Researcher: The target is a redoxin domain-containing protein from Chitinophaga: MRKNLFIIYVLLLQVCACSNNAENKKALMSYLNDYKDVVGHRINTGDSLTLYYTPNGVHRYEGTYKIVSFINTSCGTCIRKMDEWNKFLSEKNLDVNQIIFVAQGKPDTYFREFVDSTKPAFYIYLDTSGYYLLNRHLDRYVQGTFLLDENENVVMIGDPVGNETIYSFYNTIIHDQVKSE

The starting minibinder is: SEAAAEAAIDGAVEFARTESREAAEAFFDGLLDFLNADEPLDAVLRARRRMLRRVRRGVGDRPEEERRRRVSRIGQLFLPALLLVEEDRRRRQ

Modelled complex:
């Protein structure tokens, strides 16, 4: 499966040769070009999406940040992503208001059974209209995980599950220990 | 070092204000030089916070939506840069 994280990973591998700063600069320019239409843009979870699942006994913090993660309902790797997030949330704290999965496609029996049996600790919405998939400026969201501020603007891109550096960045942003002057 | 951090911050402010390719390259040079100094993660996060404060002030004359976009753009570039430097360090070991 090819993802924007795969592109970042491939770029990291390509800097192994000789000149590290020149290659790293090229990789950053490529990254900037790939994400120029996402950073700072609003991800709206309102009328464009259909609520599929609400977590029971949600213990969400009073914080203003949200996390949105995009998945496809018809692939096993997407089920694995949700399972990994459930394990992560049982072990790690993220002081966010909501954690939201946006599922592309129509839920099949396997997807429904997984959700019913595991009772995820996050919301699940369906993008049945294809709002994100069919919008040229939003299609990059179909593979990503995003940290959103109180106005749902993207302030961070990356999946904190399985990456302590990304998790640490998420926590720093969420707790913003030095407020705007 | 503080000098490397200040150079990266100056580049970030210029890139946030102009969005030019030249300013982006200068910012990336400064950022990568700072990160290549093998600073501890808490120092990196402090430099990021200071950089974002400076960028916010530097674009304060713009509409709010554009200010948020430009500030977010700077903040988002730290993680790819850090991951590139970390991978490069791993290969050198």
């Amino acid at each position: 499966m090819r993802k924007n994280l795969f592109i970042i990973y491939v770029l990291l591998l390509q800097v192994c040769a000789c000149s590290n700063n020149a290659e790293n600069k090229k990789a950053l320019m490529s990254y900037l070009n790939d994400y120029k239409d996402v950073v700072g843009h609003r991800i709206n979870t309102g009328d464009s999406l259909t609520l599929y699942y609400t977590p029971n006994g949600v213990h969400r913090y009073e914080g203003t940040y949200k996390i949105v993660s995009f998945i496809n309902t018809s692939c096993g790797t997407c089920i694995r992503k949700m399972d990994e997030w459930n394990k992560f949330l049982s072990e790690k704290n993220l002081d966010v208001n909501q954690i939201i999965f946006v599922a592309q496609g129509k839920p099949d029996t396997y997807f429904r059974e997984f959700v019913d049996s595991t009772k995820p600790a996050f919301y699940i919405y369906l993008d049945t209209s294809g709002y994100y998939l069919l919008n040229r400026h939003l299609d990059r969201y179909v593979q990503g995980t995003f940290l959103l501020d109180e106005n749902e603007n993207v302030v961070m891109i990356g999946d904190p599950v399985g990456n302590e550096t990304i998790y640490s960045f998420y926590n720093t942003i969420i707790h913003d220990q030095v407020k705007s002057e | 070092s503080e000098a490397a951090a200040e150079a990266a911050i100056d580049g970030a402010v210029e890139f946030a204000r102009t969005e030019s390719r030249e300013a982006a390259e200068a910012f990336f040079d400064g950022l990568l030089d700072f990160l290549n100094a093998d600073e501890p993660l808490d120092a990196v996060l402090r430099a990021r916070r200071r950089m974002l404060r400076r960028v916010r002030r530097g674009v304060g004359d713009r509409p709010e939506e554009e200010r948020r976009r430009r500030v977010s753009r700077i903040g988002q570039l730290f993680l790819p840069a850090l991951l590139l430097v970390e991978e490069d360090r791993r290969r050198r070991q």

Where do they meet?

Modeller: Binder helix 2 lies against the target helix carrying K25 and L28, while helix 3 approaches target F169 and I173. Helix 4 spans both regions and reaches the strand bearing target M156 and I157. All structures and binding outcomes here are computed, not measured.

Researcher: Does R56F+L79Y weaken binding?

Modeller: No, predicted binding looks about the same, so the incumbent stays. The pose shifts, and binder Y79 keeps target M156 but trades I166 and F169 for V155 and I173. Binder position 56 loses target S180.

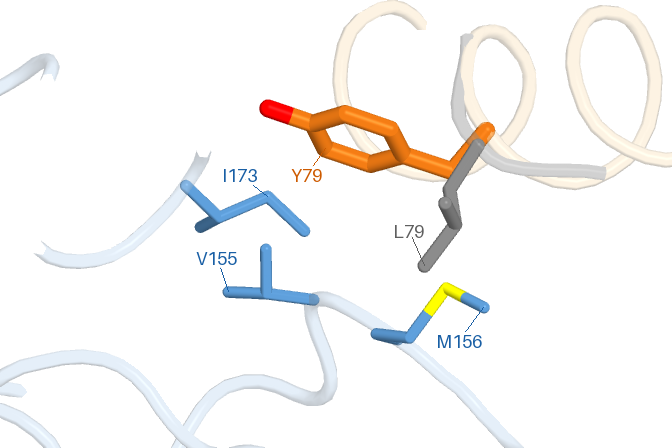
L79Y beside target V155, M156 and I173, with the old side chain gray, the new orange and the target blue. Here and below, any dashes link polar atoms that lie close in one sampled model; the text goes by what most predictions agree on, which may be fewer bonds.

Researcher: Does A81E+L84F compromise binding relative to the incumbent?

Modeller: Yes, severely, by prediction, and no reliable pose emerges. Binder A81 and L84 both rest on target L28, so a charge or a bulky ring may fit poorly there.

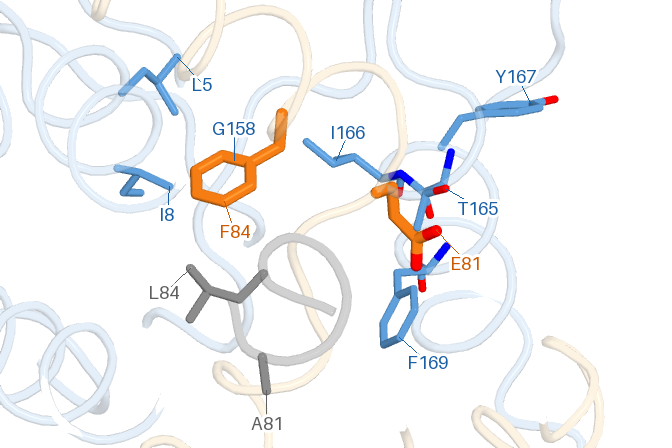
A81E+L84F overlaid on the earlier pose, with target residues including I166 and F169.

Researcher: Is V44M+L84W bad news for binding?

Modeller: Yes, predicted binding suffers, and the placement is uncertain. Binder V44 only grazes target F169, whereas L84 nestles against L12, N24, A27 and L28. Tryptophan may crowd that spot, though methionine could contribute.

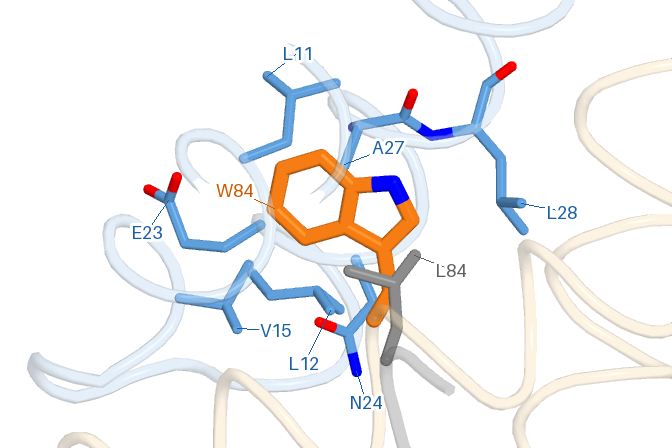
L84W overlaid on the earlier pose near target N24, A27 and L28.

Researcher: Does Q76H+P80D weaken binding?

Modeller: No, it greatly strengthens predicted binding and becomes the incumbent. Binder H76 retains the hydrogen bond to target I157's backbone and exchanges Y31 for Y35, while D80 touches both tyrosines. Removing proline may steady helix 4, and aspartate can accept hydrogen bonds from tyrosine, but this mutant cannot separate the replacements.

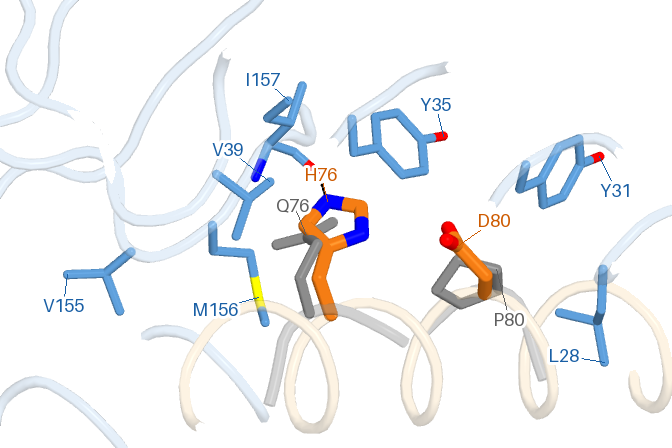
Q76H+P80D with target Y31, Y35, V39 and I157.

Researcher: Does L79F+D80L compromise binding?

Modeller: Yes, the predicted loss is large. Binder F79 leaves target I166 for T172 and I173, and L80 leaves Y35 for L28. Binder L45 and R48 also lose target F169, so the added hydrophobicity seems to disrupt existing packing.

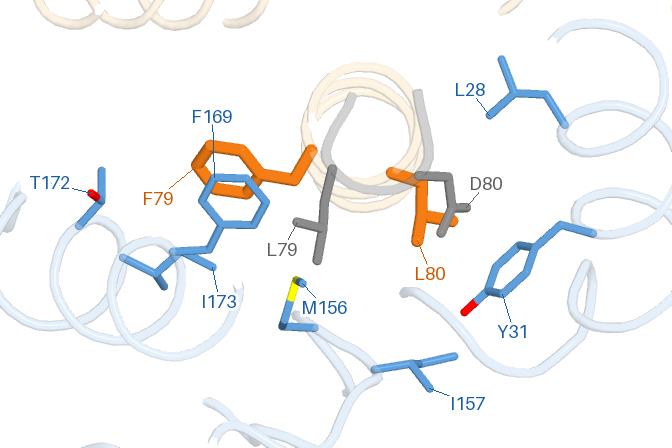
L79F+D80L with target L28, Y31, M156 and F169.

Researcher: Is L45G+R53M bad news?

Modeller: Yes, modelled binding falls steeply, with no dependable pose. Glycine removes the side chain covering target F169 and may loosen helix 3. Replacing binder R53, which touches target E181, could also matter.

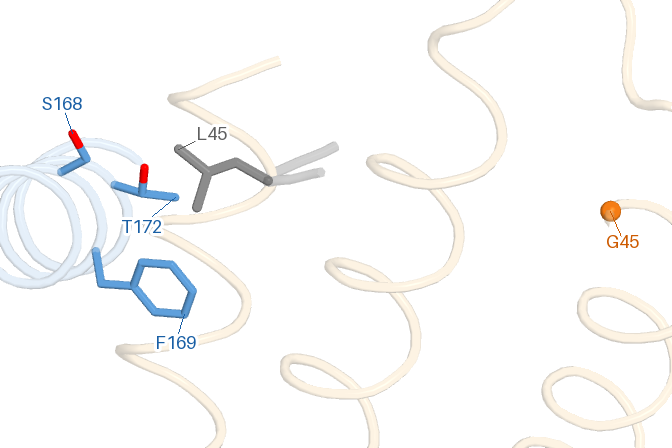
L45G overlaid on the earlier pose near target S168, F169 and T172.

Researcher: Does R56A+L79I weaken binding?

Modeller: Yes, sharply, in the prediction. Binder R56 merely brushes target K179, and A56 has no lasting contact. Binder I79 keeps target M156 and F169 but loses I166, suggesting that shape matters even between isomers.

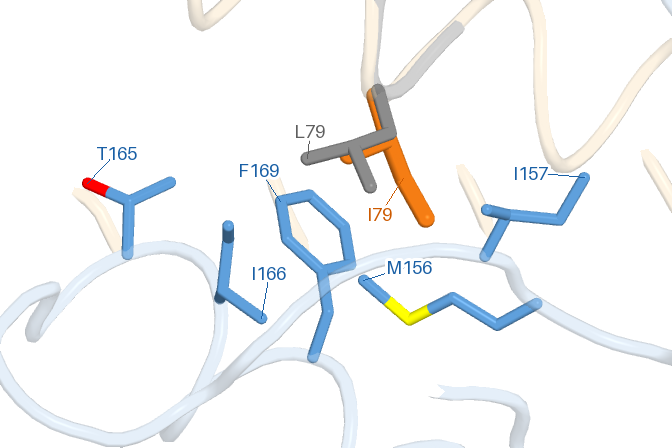
L79I with target M156, I166 and F169.

Researcher: Does L79F+L82P compromise binding?

Modeller: Yes, heavily, by prediction, leaving the pose unresolved. Both binder leucines cover target F169, and L82 also meets T165. Proline lacks a backbone hydrogen-bond donor and probably distorts helix 4.

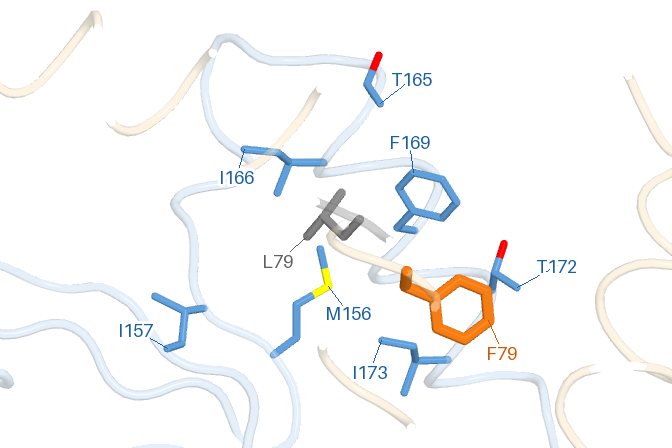
L79F with target M156, I166 and F169.

Researcher: Is L32K+R53K bad news?

Modeller: Yes, predicted binding drops badly and no convincing pose forms. Binder L32 lies against target N21, N24, K25 and L28, so lysine would put positive charge beside a leucine and another lysine. That seems likelier to hurt than R53K, which conserves charge.

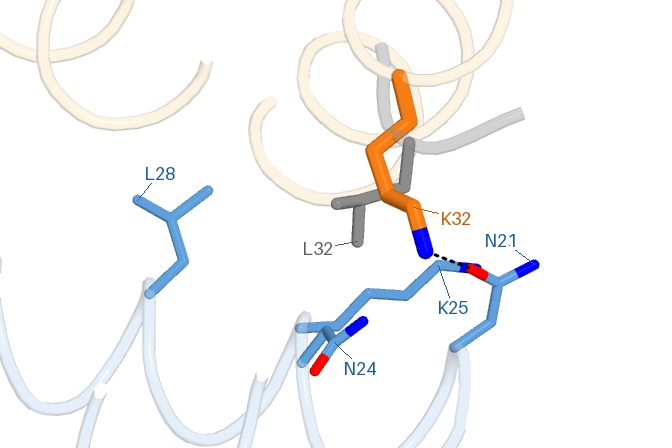
L32K with target N21, N24, K25 and L28.

Researcher: Does H76Q+D80V weaken binding?

Modeller: Yes, a large decline is predicted. Both binder positions lose target Y35, and Q76 also lacks the I157 backbone hydrogen bond. Like leucine, valine at 80 touches target L28 and Y31, hinting that Y35 prefers a polar partner.

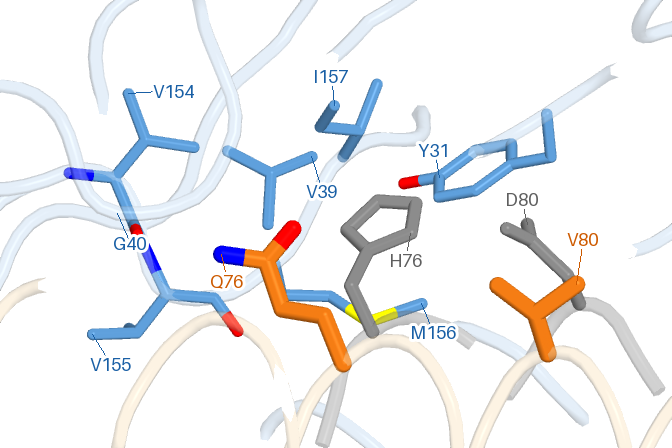
H76Q+D80V with target Y31, V39, M156 and I157.

Researcher: Does R48W+F78L compromise binding relative to the incumbent?

Modeller: No, it is a predicted improvement and takes over. Binder R48 touches only target F169, whereas W48 extends over T172 and I173 too, and L78 retains F169. A broad ring plausibly suits this largely nonpolar face, though the smaller leucine may share the credit.

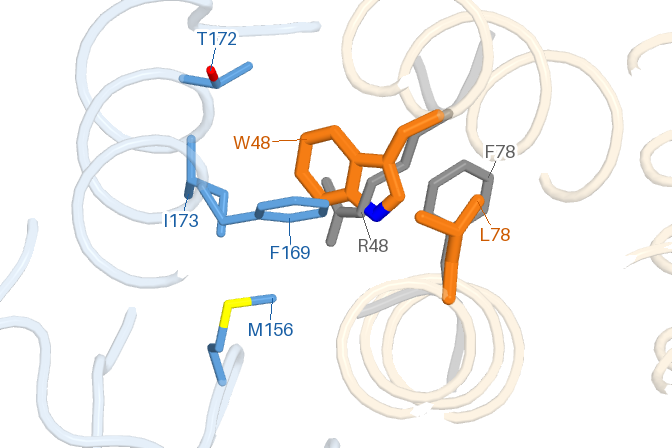
R48W+F78L with target F169, T172 and I173.

Researcher: Is L79F+R92E bad news?

Modeller: Yes, predicted binding suffers greatly, without a trustworthy pose. Binder L79's fit against target M156 and F169 may be upset, and glutamate cannot donate a hydrogen bond as R92 can to target C16's backbone. Every L79F mutant so far fares poorly, but each carries a second replacement.

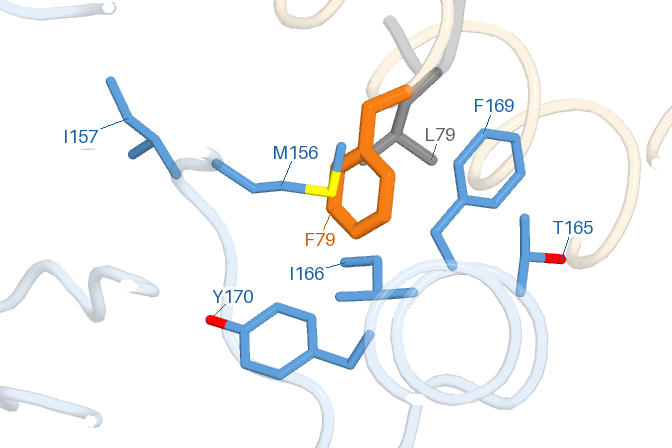
L79F overlaid on the earlier pose near target M156, I166 and F169.

Researcher: Does L77I+D88S weaken binding?

Modeller: No, predicted binding is essentially unaffected, and the incumbent stands. Binder I77 only skims target L32, where leucine sits firmly. Binder S88 loses target N20 but preserves the hydrogen bond to N24, so a small polar group may suffice.

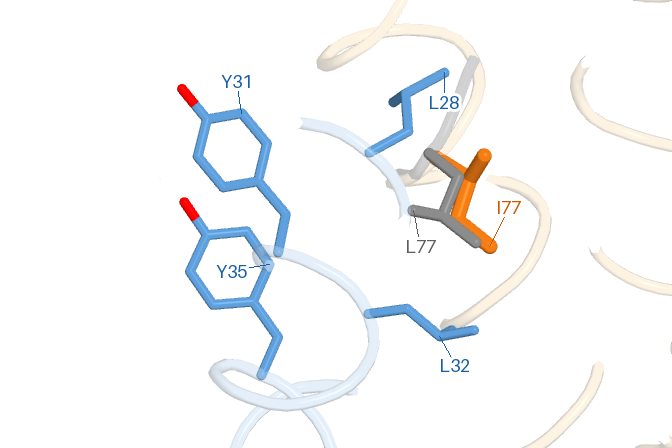
L77I with target L28, Y31, L32 and Y35.

Researcher: Does D29A+L41V compromise binding?

Modeller: Yes, the modelled loss is severe and the pose indeterminate. Alanine removes binder D29's salt bridge to target K25. That is the likelier cause, since binder L41 has only glancing contact with target T165, S168 and F169.

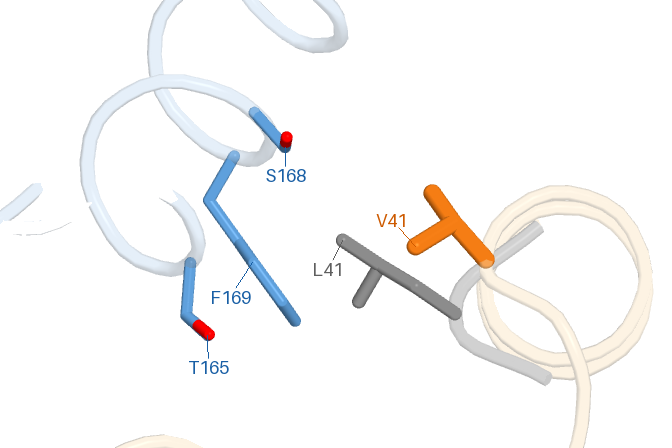
L41V overlaid on the earlier pose near target T165, S168 and F169.

Researcher: Is E25R+L32K bad news?

Modeller: Yes, predicted binding falls far, again with no settled pose. Binder E25 and L32 both touch target K25, so making them positive probably brings repulsion, besides sacrificing hydrophobic contact with target L28.

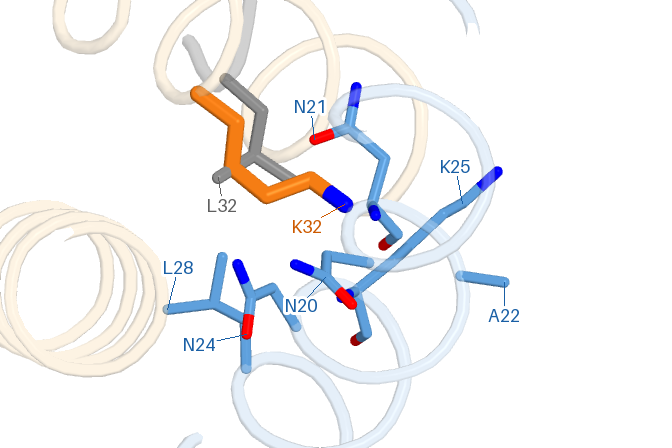
L32K overlaid on the earlier pose near target N24, K25 and L28.

Researcher: Does L32I+H76Q weaken binding?

Modeller: No, predicted binding strengthens, giving a new incumbent. Binder I32 stays hydrophobic, keeping target N24, K25 and L28 and adding N21. Binder Q76 gives up histidine's hydrogen bond to target Y35 but still touches that ring and bonds to I157's backbone. Glutamine thus works alongside D80, pointing to valine as the problem in H76Q+D80V.

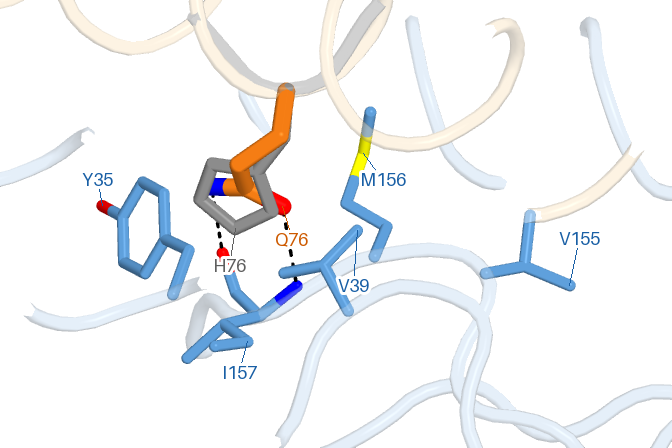
H76Q with target Y35, V39, M156 and I157.

Researcher: Does E25S+E86N compromise binding?

Modeller: No, it roughly matches the incumbent in the prediction and is not kept. Binder S25 hydrogen-bonds to target K25, while N86 loses glutamate's hydrogen bond to target T165. These effects may offset each other, or both may be minor.

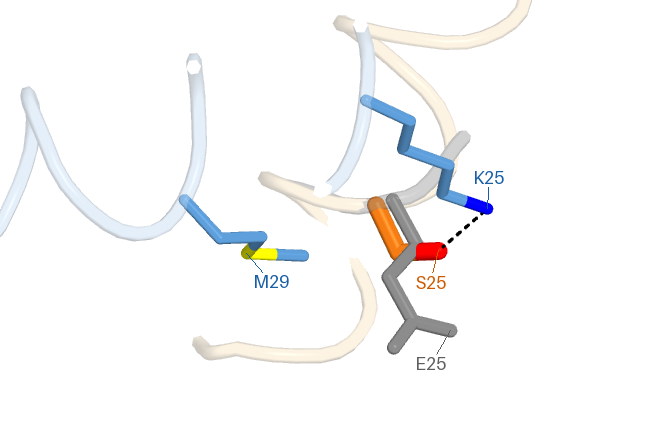
E25S with target K25 and M29.

Researcher: Is L45A+W48F bad news?

Modeller: Yes, predicted binding is much weaker and the pose moves. Binder A45 loses target S168 and F169, while F48 loses T172 and I173 and scarcely reaches F169. Shrinking both probably leaves this face poorly covered.

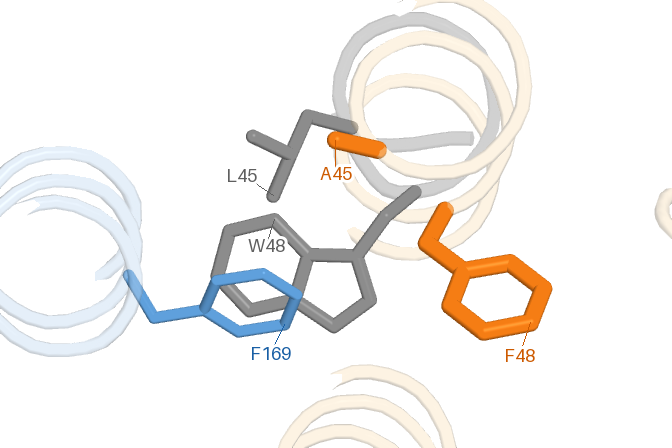
L45A+W48F near target F169, with the old binder overlaid on the new pose.

Researcher: Which design is best overall?

Modeller: The one carrying L32I+R48W+F78L+P80D, with position 76 back to glutamine. It is predicted to bind far better than the start, through a confidently modelled interface: SEAAAEAAIDGAVEFARTESREAAEAFFDGLIDFLNADEPLDAVLRAWRRMLRRVRRGVGDRPEEERRRRVSRIGQLLLDALLLVEEDRRRRQ

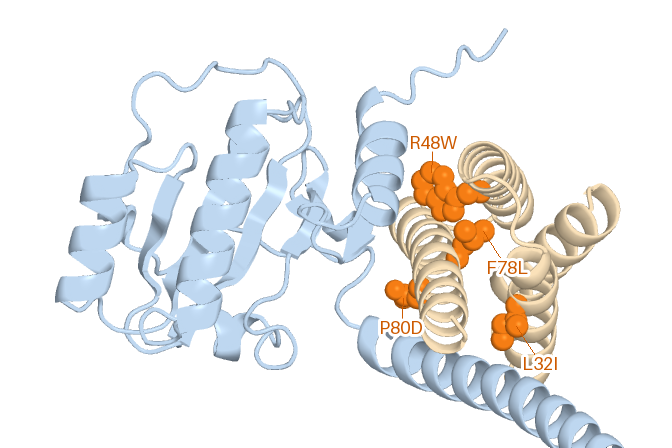
The final complex, target pale blue and binder pale orange, with side chains differing from the start as orange spheres.

Researcher: What does this target want from a binder?

Modeller: The replacements come in pairs, so individual roles are inferred. The predictions favor hydrophobic cover around target F169 from binder L45, W48, L78, L79 and L82, with leucine the safest choice at 79. Around target L28 they favor binder I32, a small A81 and an aliphatic L84. The preferred polar partners are binder D29 for target K25, D80 for target Y35, and glutamine or histidine at 76 for target I157's backbone.

They disfavor positive charge near target K25, hydrophobic replacements for binder D80, aromatics at 84, shrinking 45 and 48 together, and glycine or proline within the contacting helices.